User: How can a nanobody grip a mostly helical surface where greasy side chains lie among charged and polar ones? The target is an HPt domain-containing protein from Yersinia.

Target: MSDSSFNARFYASVRDYLGRIEEMITQGDLATAQKTGHKMLGLCQLFGTPEQVALCEELENARDLSHLQQTLSRFYAQIDNTEV

Starting nanobody: DVQLVESGGGLVNPGGSLRLSCAASGRTISDYAMGWFRQAPGKEREFVVAIFDDRTFFDAVSLEGRFTISRDNAKNTVYLQINSLRPEDTAVYYCASADIRGARGGNIQDNFDYWGQGTLVTVSS

Predicted starting complex, target first:
């Protein structure tokens, strides 16, 4: 996984999932956001860091929309600091 | 009782094409990460490409231009189309499946828990 194109594609995929969750929060759709977190978990387990996996688990298990929003904000910060 | 069965390998001339198939049972491929690995004679097995959801991830850009992964969910089958074959593509190609519920680290191949028996691709030199 040393190809810079691969890293860009991975982080683009992560950001796409996060954008979908933002939209679901706006729509009040907790259940679909949790399912999206589950898909992200699979991606991050294969290609992500342990911190990214933990954040996906938080999204999948979010209690409410407020918890989703807080986790989403931390996820964006994590990938902004990690993406090269 | 997960089973992955590869087929479609064979002998081809340089510049040729092959389509490999991986028929799965015991897992619905749309719910799991599916991948292809290859092992050339005397070398370690290496990652080629994976598909999860509607997204694909290649080991290198050069492979992305020549290799295409796809799936047919109705047949529970994953395909690898290999174009512009080169002698260095000679290898046993393995299909693999990963359970996305498991937390794993390290080498990407360690994240795949089920493997096929492999199909041999030989590109004449």

Advisor: It must cover the greasy groups while finding partners for the polar groups it buries. All structures and outcomes here are computed, so however plausible, none is a measurement. Numbering is sequential along each chain, not an antibody scheme.

User: The start has no reliable pose, so no contacts are known. Does F52L/R55V/F57R, in CDR2, enhance predicted affinity?

Advisor: No, it is comparable. This mutant also lacks a reliable pose, so the start remains the current lead.

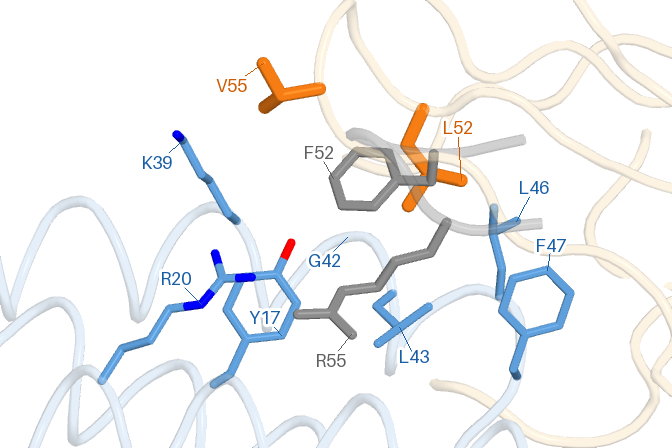
F52L and R55V near target Y17, R20, K39 and L43, with old side chains gray, new ones orange and target residues blue. Throughout, dashed lines are the polar contacts of just the one model drawn; the description keeps to bonds found in a majority of the models.

User: How does F52Y/D59N/A98G, spanning CDR2 and CDR3, compare with that unplaced start?

Advisor: It outperforms it in prediction and becomes the current lead. Y52 hydrogen-bonds to the target's K39 backbone and packs against G42 and L43. N59 hydrogen-bonds to target S2 and pairs backbones with D3, while G98 grazes target L46. The added hydroxyl and the charge removed near acidic D3 may both help, but neither is tested alone.

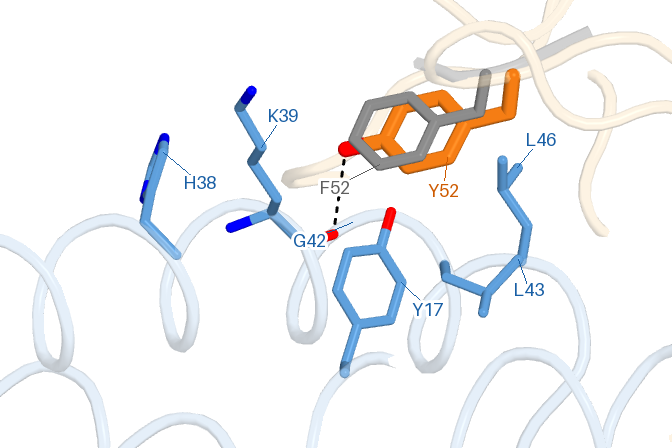
F52Y near target K39, G42 and L43.

User: D53 bonds to target Y17 and K39, I100 rests on target G42, and the backbones of I100 and R101 bond to target Q45. Is D53Y/I100Y/R101Y a predicted gain-of-binding mutant?

Advisor: No, it is expected to lose binding, and the pose becomes uncertain. The rings may be too bulky, and tyrosine cannot replace D53's salt bridge to the lysine.

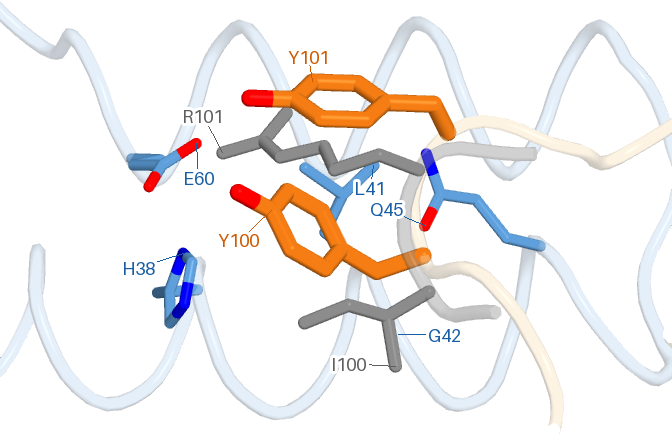
I100Y and R101Y near target H38, L41, Q45 and E60.

User: N59 holds target S2 and D3, while G102 and G105 in CDR3 touch nothing steadily. Is N59D/G102R/G105S tolerated?

Advisor: No, predicted affinity is lost, along with a credible pose. Aspartate may repel target D3, or replacing the glycines may restrict the loop.

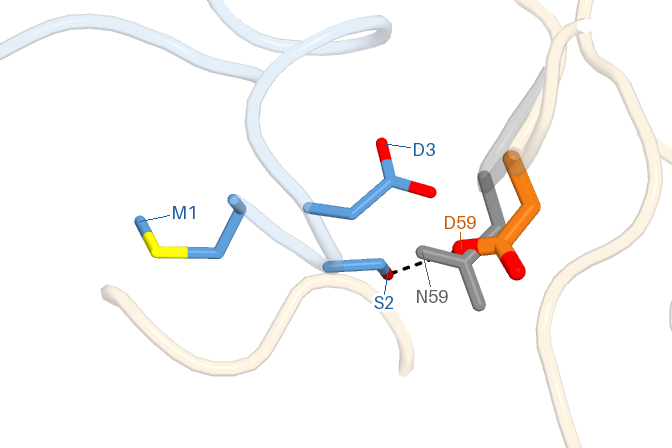
N59D near target M1, S2 and D3.

User: D113 in CDR3 has no steady target contact. Will the target be bound less tightly after D113A?

Advisor: No, more tightly in the model, making this the current lead. A113 makes no steady contact either, and I100 stops packing on target G42. The contacts do not explain the gain.

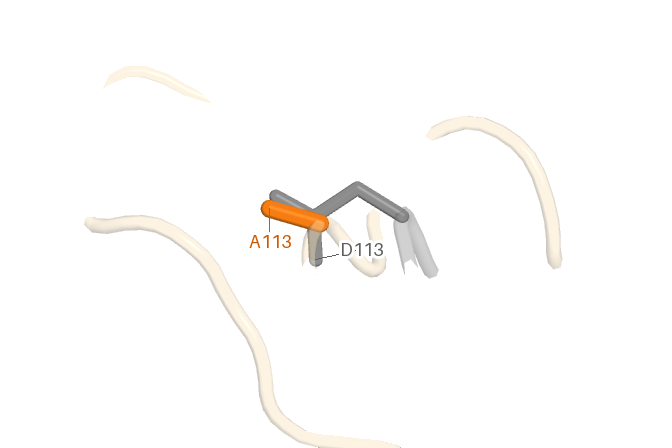
D113A, with no target residue close enough to draw.

User: R55 lies along target S13 and Y17 and salt-bridges D16. F57 nestles among target F6, R9, F10, S13, L43 and F47, and R104 bonds to the target's G48 backbone. Does R55D/F57L/R104G enhance affinity?

Advisor: No, predicted affinity is greatly diminished, with no dependable pose. Aspartate would face acidic D16, and leucine would cover less of the aromatic patch, though the swaps cannot be separated.

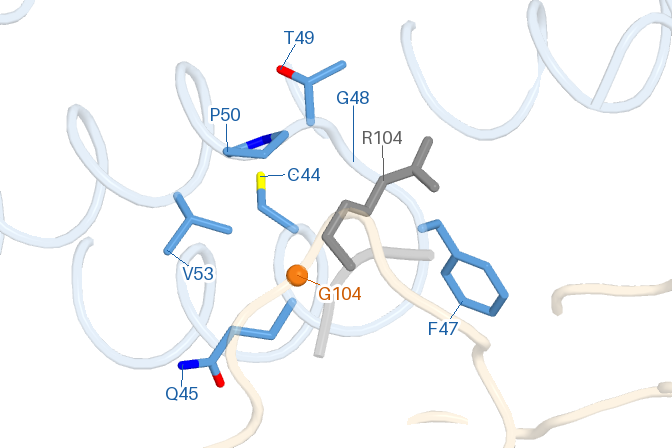
R104G near target Q45, G48 and T49.

User: F57 fills that patch, G102 brushes target Q45, and I108 leans on target F47. How does F57G/G102D/I108L compare with the current lead?

Advisor: It falls far short in prediction and has no settled pose. Glycine removes the ring entirely, probably leaving the hydrophobic patch uncovered, though the CDR3 swaps may contribute.

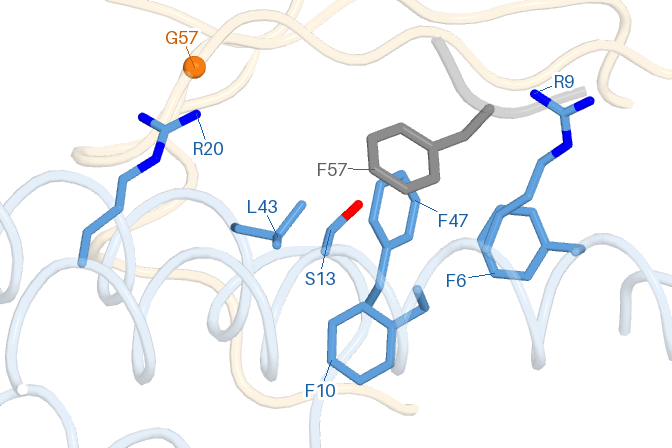
F57G, overlaid on the earlier pose, near target F6, F10, L43 and F47.

User: D53 pairs with target K39 and Y17, and I100's backbone bonds to target Q45. Should D53S/I100S count as a gain?

Advisor: No, it loses much of its predicted binding, and its placement is unclear. Serines are small, so bulk cannot explain every loss at these positions. The missing charge or hydrophobic surface is more likely.

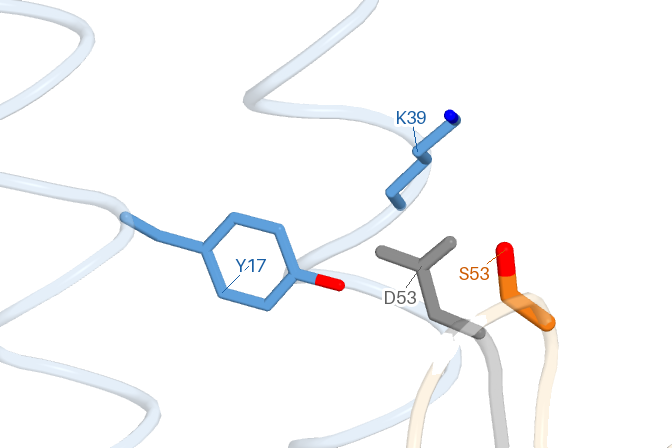
D53S near target Y17 and K39.

User: Starting from those same contacts, is D53W/I100L tolerated?

Advisor: No, modelled affinity drops sharply and no pose is convincing. Leucine keeps position 100 greasy, so suspicion falls on losing the aspartate's salt bridge, although isoleucine's shape could matter too.

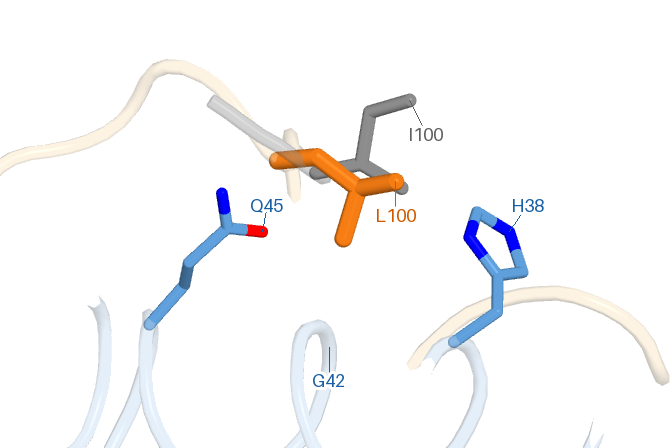
I100L, overlaid on the earlier pose, near target H38, G42 and Q45.

User: F57 and I108 both pack against target F47. Will F57I/I108K bind less tightly?

Advisor: Yes, far less tightly by prediction, with no trustworthy pose. Isoleucine lacks the flat aromatic face, and lysine would bring a charge against a nonpolar surface.

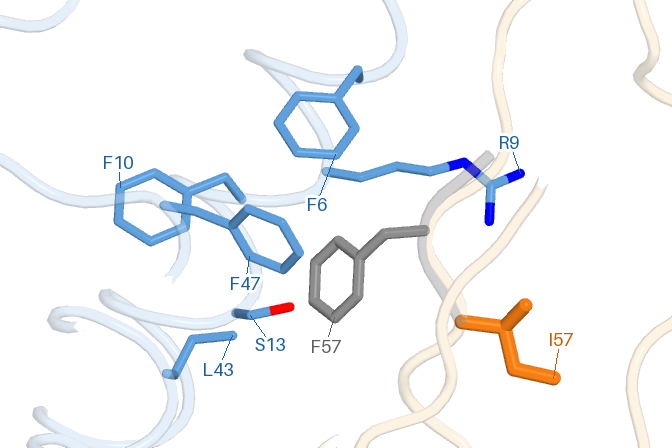
F57I, overlaid on the earlier pose, near target F6, F10, L43 and F47.

User: D54 salt-bridges target R20, R55 salt-bridges target D16 despite R20's nearby positive charge, and N59 holds target S2 and D3. Does D54N/R55Q/N59Y enhance affinity?

Advisor: No, expected affinity is much diminished and the pose is unresolved. Neutral amides give up the charge pairing, and tyrosine may fit poorly against the target's N-terminus.

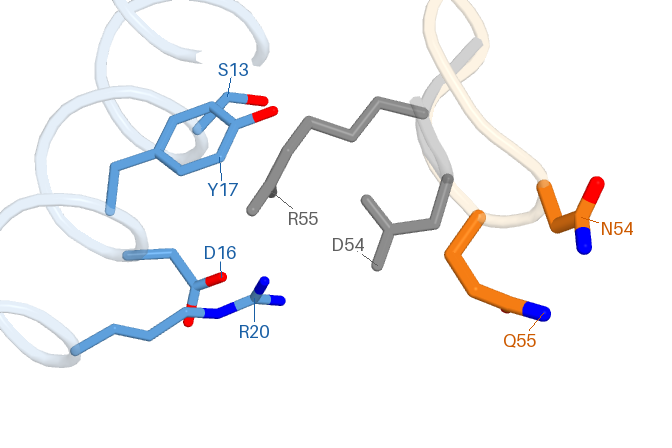
R55Q and D54N, overlaid on the earlier pose, near target D16, Y17 and R20.

User: R104 reaches target G48, and G105 has no steady partner. How does R104T/G105S compare?

Advisor: It far outperforms the current lead in prediction and replaces it. T104 hydrogen-bonds to the target's Q45 backbone and packs against Q45, T49 and V53. Nearby, I100 gains packing on target L41 and G42, and R101 on L41. A short side chain with a hydroxyl and a methyl may let CDR3 sit closer. S105 makes no steady contact but could shape the loop.

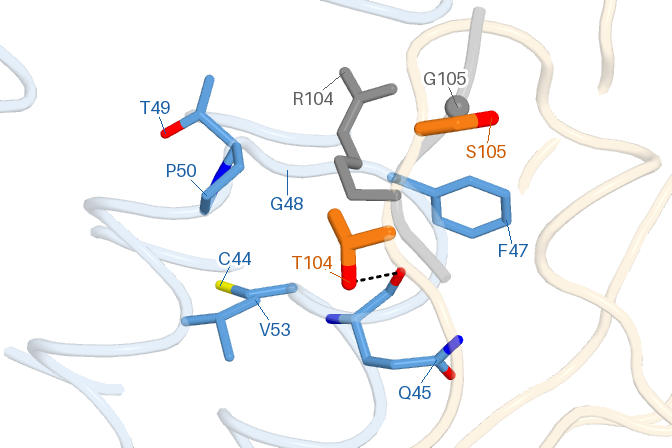
R104T and G105S near target Q45, G48, T49 and V53.

User: G106 grazes target M1, while N111 packs on target L46 and hydrogen-bonds to its backbone and to Q45. Is G106D/N111K a gain-of-binding mutant?

Advisor: No, it shows a large predicted loss. D106 has no steady contact, and K111 still packs on L46 but drops the hydrogen bonds. Farther off, N59 loses its bonds to target S2 and D3, and the nanobody's F47 leaves the target's F47. Asparagine's compact amide may help seat the wider interface.

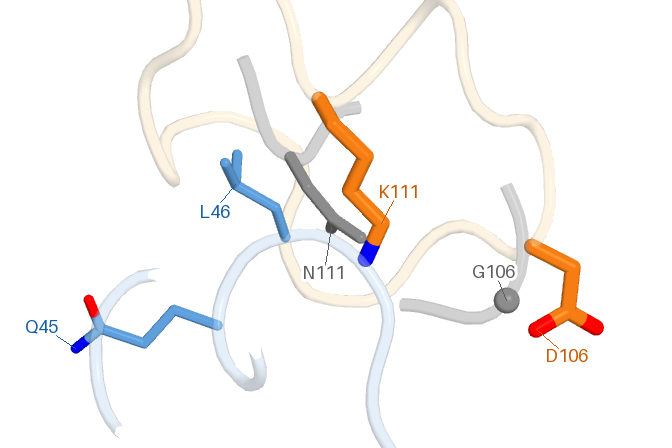
N111K and G106D near target Q45 and L46.

User: F57 occupies the aromatic patch, while G98 and D99 only brush target L46 and Q45, respectively. Is F57Q/G98S/D99G tolerated?

Advisor: No, computed affinity falls steeply and the pose is unreliable. Polar glutamine probably suits the patch poorly. Every F57 replacement in a posed design has lost ground, though always alongside other swaps.

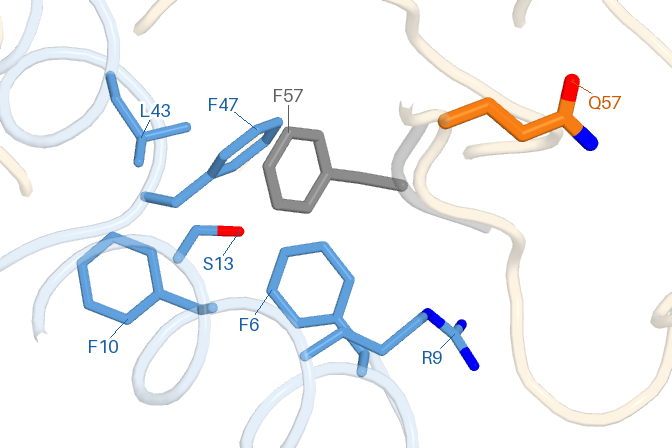
F57Q, overlaid on the earlier pose, near target F6, L43 and F47.

User: N59 bonds to target S2 and D3, T104 sits against target Q45, T49 and V53, and D110 has no steady contact. Will N59D/T104R/D110A bind less tightly?

Advisor: Yes, much less tightly in the model. D59 and A110 have no steady contacts, and R104 keeps only packing on Q45. The nanobody's V61 loses target D3, its I100 loses target L41, and the two F47 rings part. This fits a preference for neutral N59 and compact T104, without isolating either.

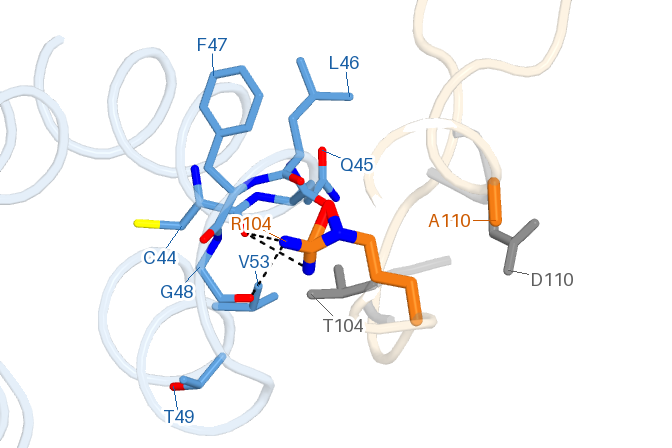
T104R and D110A near target Q45, T49 and V53.

User: N59 holds the target's N-terminus, A103's backbone bonds to target Q45, and N107 grazes target M1. Does N59R/A103Y/N107V enhance affinity?

Advisor: No, predicted affinity is far lower, with no clear pose. A positive charge at 59 brings no rescue here, so asparagine's size and hydrogen bonding may be what counts. Y103 could also crowd the loop.

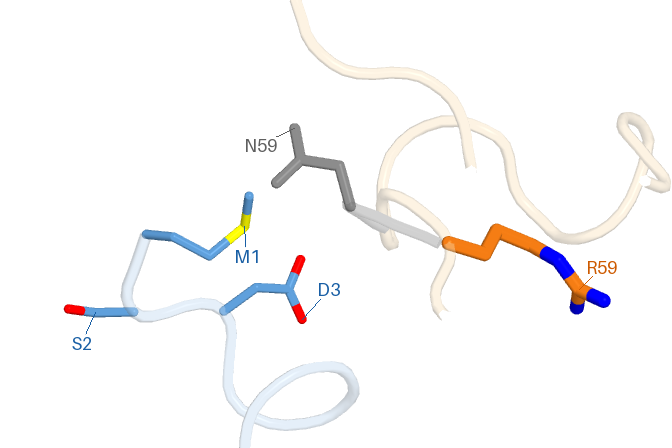
N59R near target M1, S2 and D3.

User: A50 in CDR2 lightly touches target F47, and I100 packs against target H38, L41 and G42. How does A50Y/I100S compare with the current lead?

Advisor: It falls well short in prediction and cannot be placed confidently. Serine likely gives up hydrophobic packing, while tyrosine may not fit where alanine does.

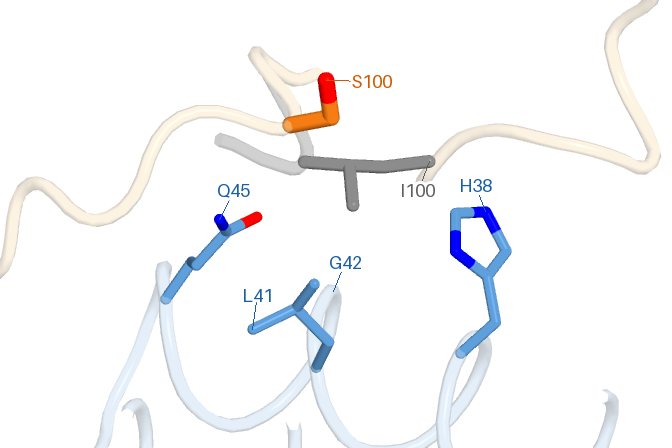
I100S near target H38, L41 and G42.

User: N111 bonds to target Q45 and L46. Should N111Y alone be considered a gain?

Advisor: No, it loses a great deal of predicted binding. Y111 packs on both residues and bonds to Q45's backbone, but the bond to L46's backbone is gone. Y52 also stops packing on target K39, and N59 loses its bonds to target S2 and D3. As with lysine, a larger side chain seems to unsettle distant contacts, and here a single swap is responsible.

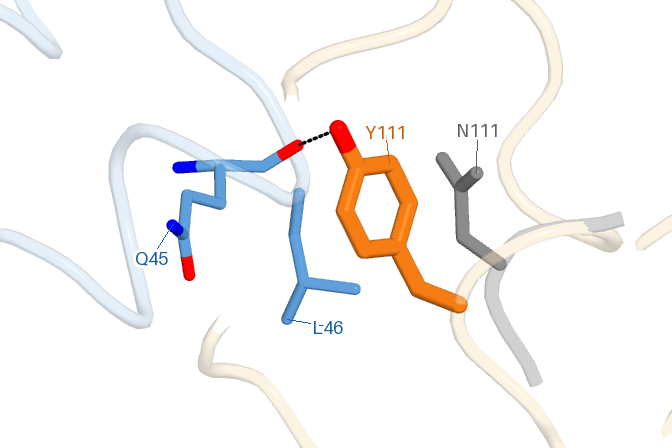
N111Y near target Q45 and L46, with the old binder overlaid on the new pose.

User: Which design is best overall?

Advisor: The one carrying F52Y/D59N/A98G/R104T/G105S/D113A. It is predicted to bind far better than the start, with a confidently modelled interface.

Final nanobody: DVQLVESGGGLVNPGGSLRLSCAASGRTISDYAMGWFRQAPGKEREFVVAIYDDRTFFNAVSLEGRFTISRDNAKNTVYLQINSLRPEDTAVYYCASGDIRGATSGNIQDNFAYWGQGTLVTVSS

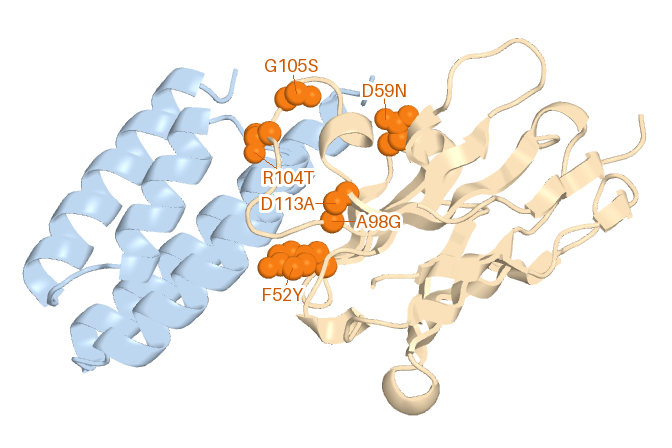
The final complex, with the target pale blue, the nanobody pale orange and side chains that differ from the start as orange spheres.

User: What does this target want from a binder?

Advisor: The predictions favor hydrophobic cover ringed by well-matched polar groups. The nanobody's F57, I108 and framework F47 cover the patch around target F6 and F47. Y52 lies on target G42 and L43, with a hydrogen bond to K39's backbone. Around them, the nanobody's D53, R55, E64 and R101 pair with target K39, D16, R9 and E60, respectively, while neutral N59 holds the target's N-terminus.

In CDR3, the predictions favor greasy I100 against target L41 and G42, and compact hydrogen-bonding side chains, T104 and N111, against the backbone of target Q45 and L46. They disfavor losing the ring at 57, removing the charges at 53 and 55, adding charge at 59 or 108, and placing long or bulky residues at 104 or 111. Only D113A and N111Y are tested alone, so the other preferences are inferred from combined swaps.